# Nanobody variants against a YchJ-like protein

The target is a YchJ-like middle NTF2-like domain-containing protein from Alphaproteobacteria.

Target sequence: MSASCPCQSGKDFAACCQPFLESRALPETAEQLMRSRYSAYATKQLEYLKDTLWPRYQKSFSAVDTAAYLEQTQWVGLEILSTEKGLASDAIGSVLFCAKYIAQGKFGEQRELSLFKKRKGRWYYVEPLQEGSRL

Starting nanobody, numbered sequentially rather than by an antibody scheme: QVQLVETGGGLVQPGGSLRLSCTASGFTIEDFGMNWVRQAPGKGLEWLSSIYPYSGSKTYADSVKGRFTISRDNAKNTLYLQMNSLQPDDTAVYFCARDLGPGGSTQFAKWGQGTQVTVSS

Co-folded model of the target and the binder:
Amino acid sequence: MSASCPCQSGKDFAACCQPFLESRALPETAEQLMRSRYSAYATKQLEYLKDTLWPRYQKSFSAVDTAAYLEQTQWVGLEILSTEKGLASDAIGSVLFCAKYIAQGKFGEQRELSLFKKRKGRWYYVEPLQEGSRL
Amino acid sequence: QVQLVETGGGLVQPGGSLRLSCTASGFTIEDFGMNWVRQAPGKGLEWLSSIYPYSGSKTYADSVKGRFTISRDNAKNTLYLQMNSLQPDDTAVYFCARDLGPGGSTQFAKWGQGTQVTVSS
């Protein structure tokens, strides 16, 4: 029995984000990290969300605020719109995505161009960029 | 305890300028995405501007681009909004808001009480 990955890559969860969420493998690309962070939001994996933040910002991660947010939000779709760099051989990358959710009974969308950086062999989420920015 | 306190609102004539301040306590603004949002009478919330922690990148809504400038002073733990060329349509309560977490979701987790800006002749 296989479940589709929450990130809507078209792959089974076990062959897509699950190994990353369970710390059995590391994302090799910025897009894989972005998809795994989306799946972590969808499956409420707080430690994964903290551990994949740019290292300097992990100390300010609020598990309480994040848990409350996750309890109020149901993630229902993800579309990757574009990427720039972020390949296995790169150290920087960006991913433009649109994520769909339900909160308080209403549909919403989060569109974001996200910056990712690799440090010591691991990809991290850094911050949103202004859409239109180039690396 | 996390607090955001907006100040600097007031009455100004069309074409005038105001500078809003948002003083944060209980956290370091340098570590979070910070935002300005407004609510005009009888209207919903309108996002205006953001500043991001890693790069210091700034983004603006089309309605205020070129007239408003977001900035921060990390030593004073204070966020600013410089508002120029104010018009009656800018009348609103202005709020600062902090993102959920450092480099995280664009959903706002903490808000100030707001400061009133009234543009009238």

Every structure and every effect on binding described here is computed, not measured.

## Y52H and S55D

The model says Y52H with S55D greatly weakens the interface. In the starting design, CDR2 residue Y52 rests against target E127 and P128, while binder S55 hydrogen-bonds to E127 through both backbone and side chain. The mutant has no reliable modelled placement. An aspartate beside a glutamate plausibly causes repulsion, but its effect cannot be separated from losing the tyrosine.

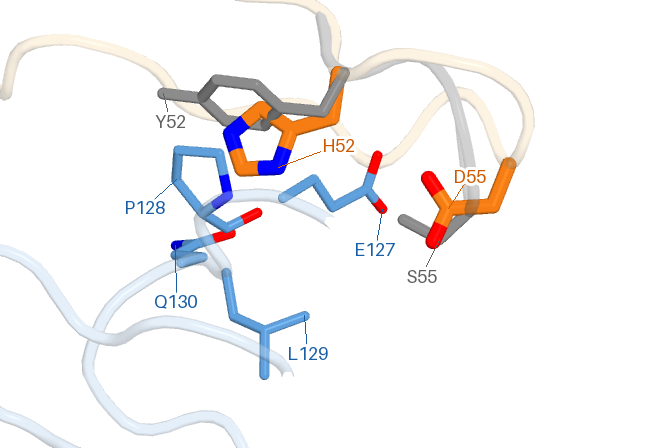
Y52H and S55D overlaid on the earlier pose near target E127, P128, L129 and Q130, with old side chains gray, new ones orange and target residues blue. In every panel, a dashed line is a polar contact in that particular model; the text goes by what most predictions agree on, which may be fewer bonds.

## D31T

The D31T mutant's affinity is estimated to be lower than that of the running best. D31, in CDR1, hydrogen-bonds to target S60. Threonine's contacts are uncertain, but removing a negative charge may be unfavorable so near target R56 and K59.

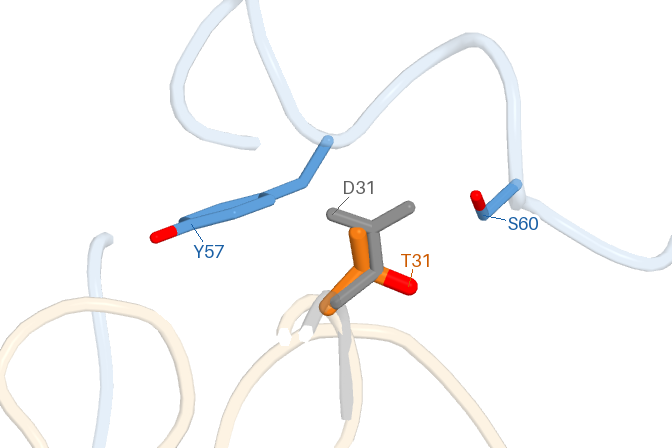
D31T overlaid on the earlier pose, with target Y57 and S60.

## G33T

If G33T goes ahead, the running best is expected to remain the better binder. G33, in CDR1, makes no consistent target contact, and the mutant cannot be placed reliably, so contacts do not explain the loss.

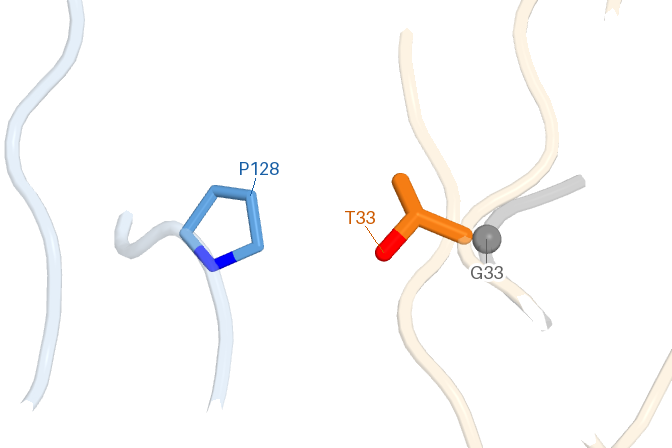
G33T with target P128.

## Y54F and K58R

Introduce Y54F and K58R in CDR2, and what you get is essentially no shift in predicted binding. Phenylalanine keeps the ring against target W54, Y57, K117, V126 and E127, but loses the L115 contact and the hydrogen bond to K117. This suggests the hydroxyl is dispensable. Either side chain at binder position 58 only grazes target Q130. Neither change is kept.

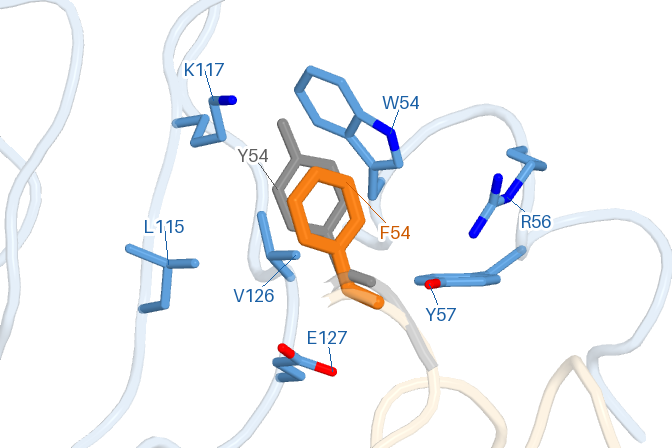
Y54F among target W54, Y57, L115, K117, V126 and E127.

## P53N and G103F

Evaluated together, P53N and G103F give a mutant predicted to bind more weakly than the running best. P53 in CDR2 lies against target Y57 and E127, and the backbone of G103 in CDR3 hydrogen-bonds to target Y125. Replacing proline or glycine could reshape either loop, though no dependable structure is available to show it.

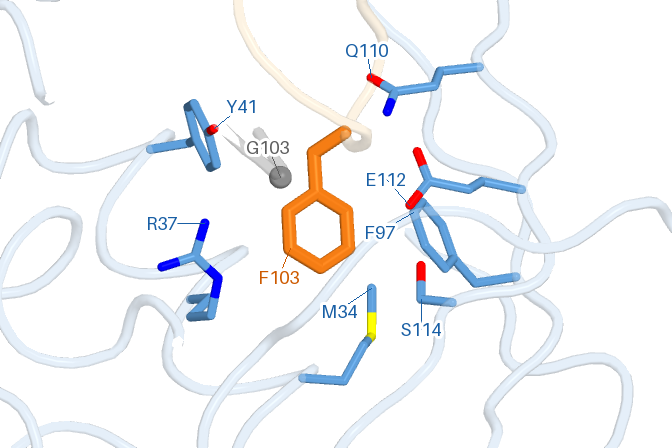
G103F overlaid on the earlier pose, with target residues including R37, Y41, F97 and E112.

## G33T and P53A

The model says G33T with P53A weakens the interface severely, and it finds no convincing pose. The loss exceeds that of G33T alone, which points to an added cost from P53A. Proline may hold CDR2 in a shape that fits target Y57 and E127.

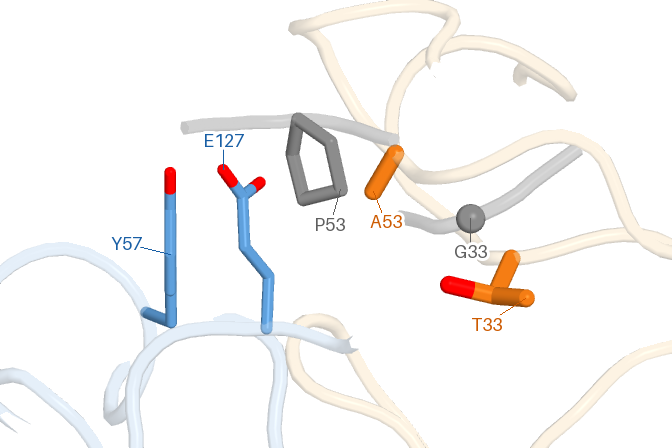
P53A and G33T with target Y57 and E127.

## Y52I

The Y52I mutant's affinity is estimated to fall below that of the running best. Its bound position is unresolved, but a branched aliphatic side chain probably covers target E127 and P128 less well than tyrosine's broad ring.

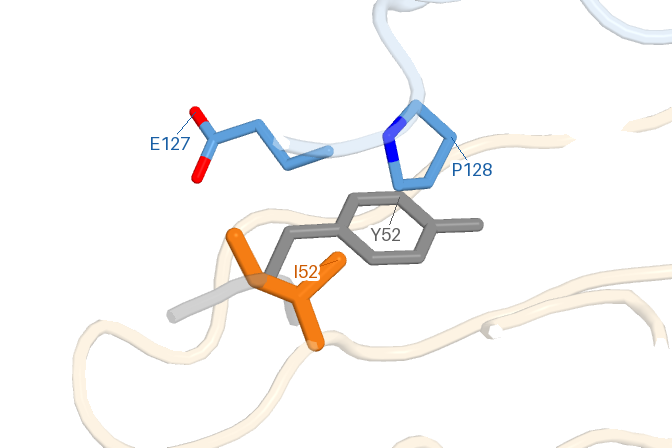
Y52I with target E127 and P128.

## P53R and L100N

If P53R and L100N go ahead, the running best is expected to be the better binder by far. Besides replacing the CDR2 proline, this mutant removes a CDR3 leucine that nestles against target D65, T66 and Y69. Lost nonpolar packing at either site could be responsible, but the new contacts cannot be established.

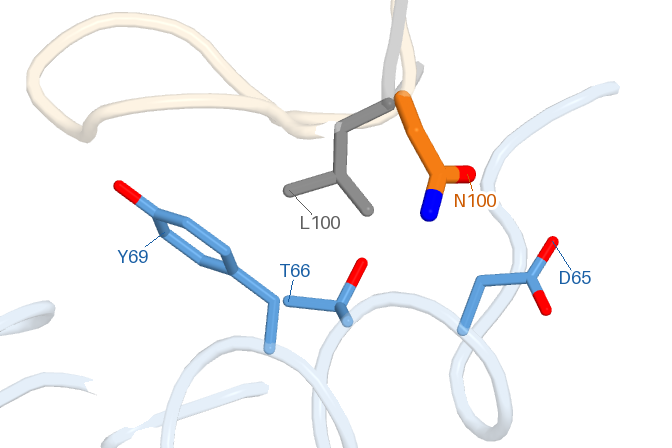
L100N overlaid on the earlier pose, with target D65, T66 and Y69.

## E30D

Introduce E30D and the result is an improvement in predicted binding. E30 in CDR1 has no stable partner, whereas D30 forms a salt bridge and a backbone hydrogen bond with target R56. The charge is unchanged, so the shorter side chain probably positions it better. Binder S57 also gains a hydrogen bond to the backbone of target Q130. This mutant replaces the starting design as the running best.

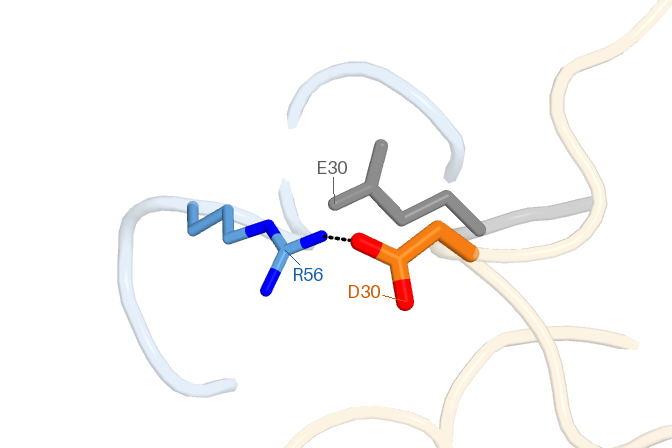
E30D with target R56.

## L100T and Q107L

Evaluated as a pair, L100T and Q107L in CDR3 give weaker predicted binding than the running best. T100 retains target D65 but no longer reaches T66 or Y69, while L107 touches target Y69 as glutamine does. The salt bridge from binder K110 to target D65 also disappears, as do hydrogen bonds from binder D31 and S57. Threonine may be too small for this helix surface, though neither change is tested alone.

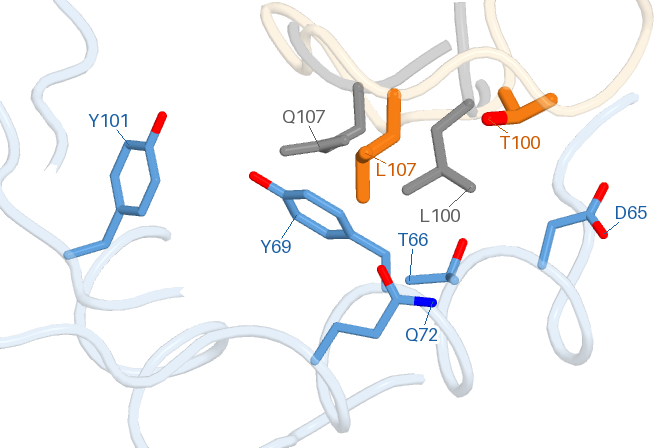
L100T and Q107L with target D65, T66, Y69, Q72 and Y101.

## P102N

The model says P102N strengthens the interface. This CDR3 residue moves its contact from target Y57 to F61. Binder Y60 gains a backbone hydrogen bond to target Q130, while binder D31 loses its bond to target S60. Releasing proline's constraint may let this version of the loop settle differently. P102N joins E30D in the running best.

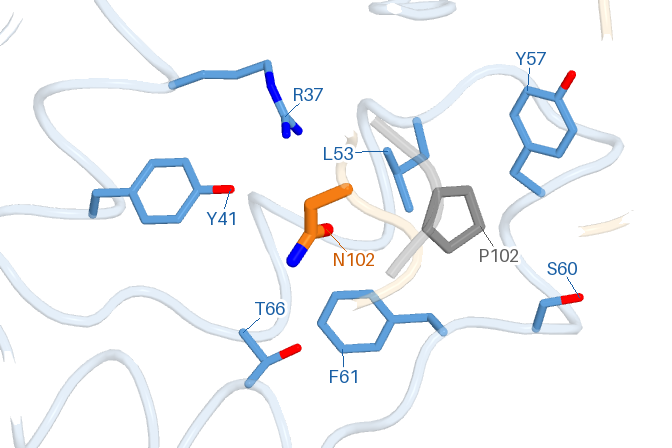
P102N with target residues including Y41, L53, Y57, S60 and F61.

## Y54D and G101Q

The affinity of the Y54D and G101Q mutant is estimated to be close to that of the running best. D54 trades most of the aromatic packing for a hydrogen bond to target W54 and salt bridges with R56 and K117, but sits near the like-charged E127. In CDR3, glycine's faint contact with target L53 gives way to glutamine lying against Y57. Gains and losses may cancel, and neither change is kept.

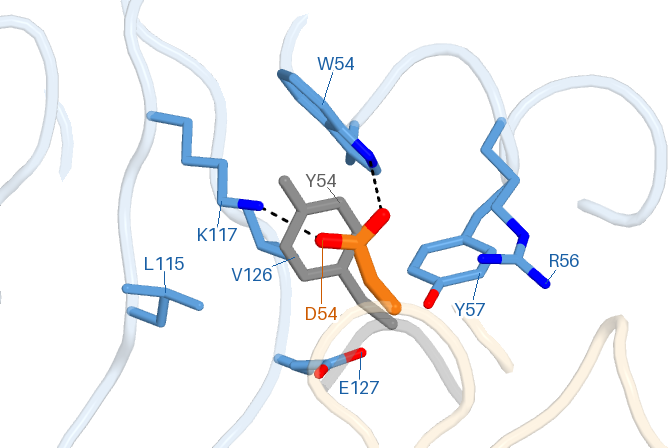
Y54D among target W54, R56, Y57, K117, V126 and E127.

## G33T and G56K

If G33T and G56K go ahead, the running best is predicted to be outperformed. Neither the CDR1 nor the CDR2 position touches the target consistently, before or after. Elsewhere, binder L100 gains a backbone hydrogen bond with target S62 and packing against T66. Binder Y54 shifts its packing from target K117 to R56, and both it and binder S55 lose backbone bonds to target E127.

The benefit appears indirect. Since G33T alone hurts the starting design, its effect may depend on the surrounding sequence. Both changes carry forward.

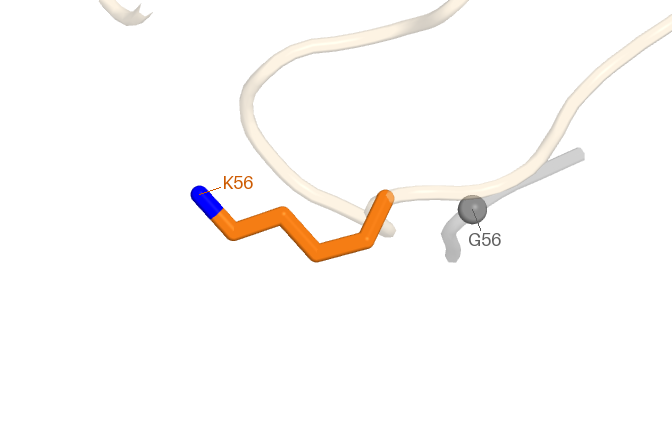
G56K, with no target residue near enough to draw.

## L100Q and G101T

Introduce L100Q and G101T and you get a steep decline in predicted binding. In the running best, L100 lies along target D65, T66 and Y69, and the backbone of binder residues 100 and 101 hydrogen-bonds to target S60, F61 and S62. The polar replacements may disrupt this close fit, although the mutant yields no trustworthy pose.

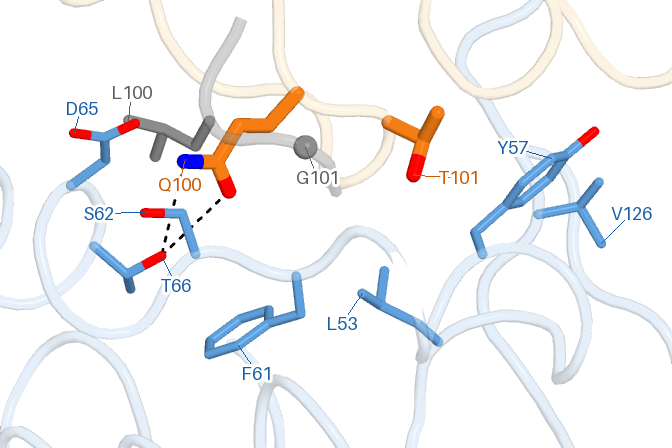
L100Q and G101T with target residues including L53, F61, S62, D65 and T66.

## G101I and N102P

Evaluated together, G101I and N102P give a mutant predicted to bind far more strongly than the running best. I101 exchanges glycine's backbone bonds to target S60 and F61 for packing against L53. The restored P102 gives up asparagine's hydrogen bond to target Y41, keeps L53 and adds Y57, S60 and F61. Binder D31 also settles against target Y57 and S60, while binder Y54 loses some packing.

Burying nonpolar surface plausibly outweighs the lost hydrogen bonds, and proline may suit the loop better beside isoleucine than beside glycine. Both changes are kept.

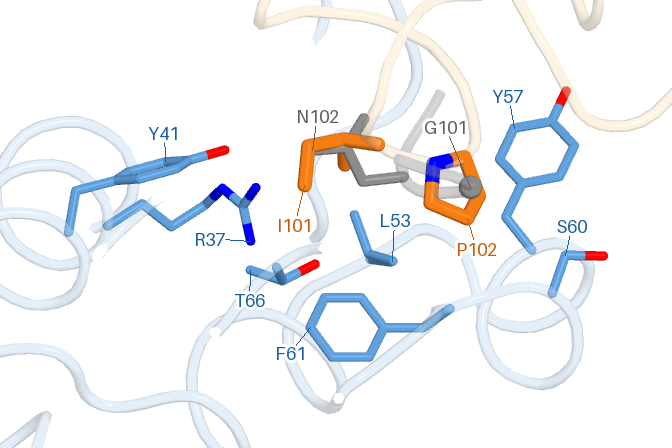
G101I and N102P with target residues including Y41, L53, Y57, S60 and F61.

## S55M and G104T

The model says S55M with G104T sharply weakens the interface. M55 touches target L115 and E127 and keeps a backbone bond to E127, but cannot make serine's side-chain hydrogen bond. In CDR3, T104 loses glycine's backbone bond to target Y125 and only brushes Y41. Binder D31 and P53 also lose packing. Either missing hydrogen bond could contribute, and both changes are dropped.

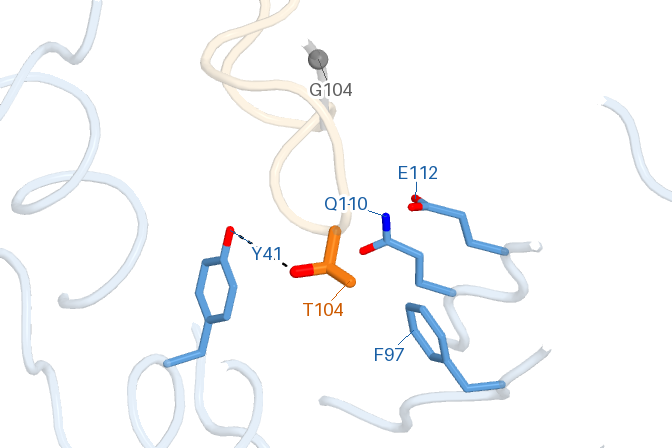
G104T, with the old binder overlaid on the new pose near target Y41, F97, Q110 and E112.

## The resulting design and the target's preferences

The overall best design carries E30D, G33T, G56K and G101I, with position 102 back at proline. Its interface is confidently modelled, and its predicted binding is far stronger than that of the start.

Final sequence: QVQLVETGGGLVQPGGSLRLSCTASGFTIDDFTMNWVRQAPGKGLEWLSSIYPYSKSKTYADSVKGRFTISRDNAKNTLYLQMNSLQPDDTAVYFCARDLIPGGSTQFAKWGQGTQVTVSS

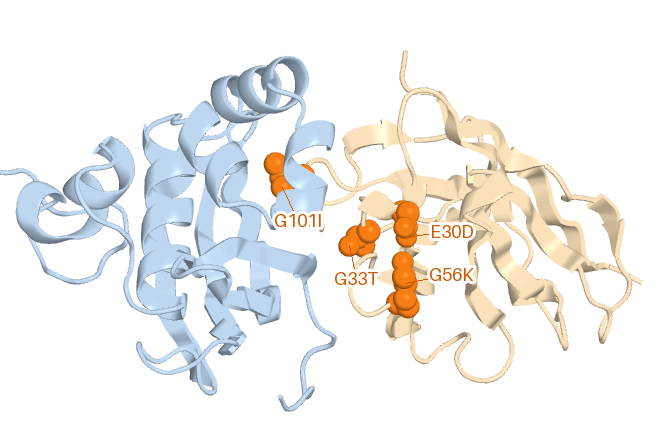
The final complex, with the target pale blue, the binder pale orange and side chains that differ from the start as orange spheres.

The predictions favor a nonpolar CDR3 segment, with L100 against target D65, T66 and Y69, and the I101 and P102 pair covering target L53, Y57 and F61. In CDR1 they favor short acidic side chains: D30 pairs with target R56, and D31 with target R56 and K59.

In CDR2, the favored arrangement surrounds target E127 with the Y52 ring, the rigid P53 and the S55 hydroxyl. Binder position 54 appears more permissive, accepting phenylalanine or aspartate in the pairs tested. Binder T33 and K56 are supported only together, and K56 sits near the like-charged target R56.

The predictions argue against replacing binder D31, Y52 or P53. On the less direct evidence of paired changes, they also disfavor polar residues at binder position 100, acidic or bulky ones at 55, and larger residues at G103 or G104, where the CDR3 backbone meets target Y125.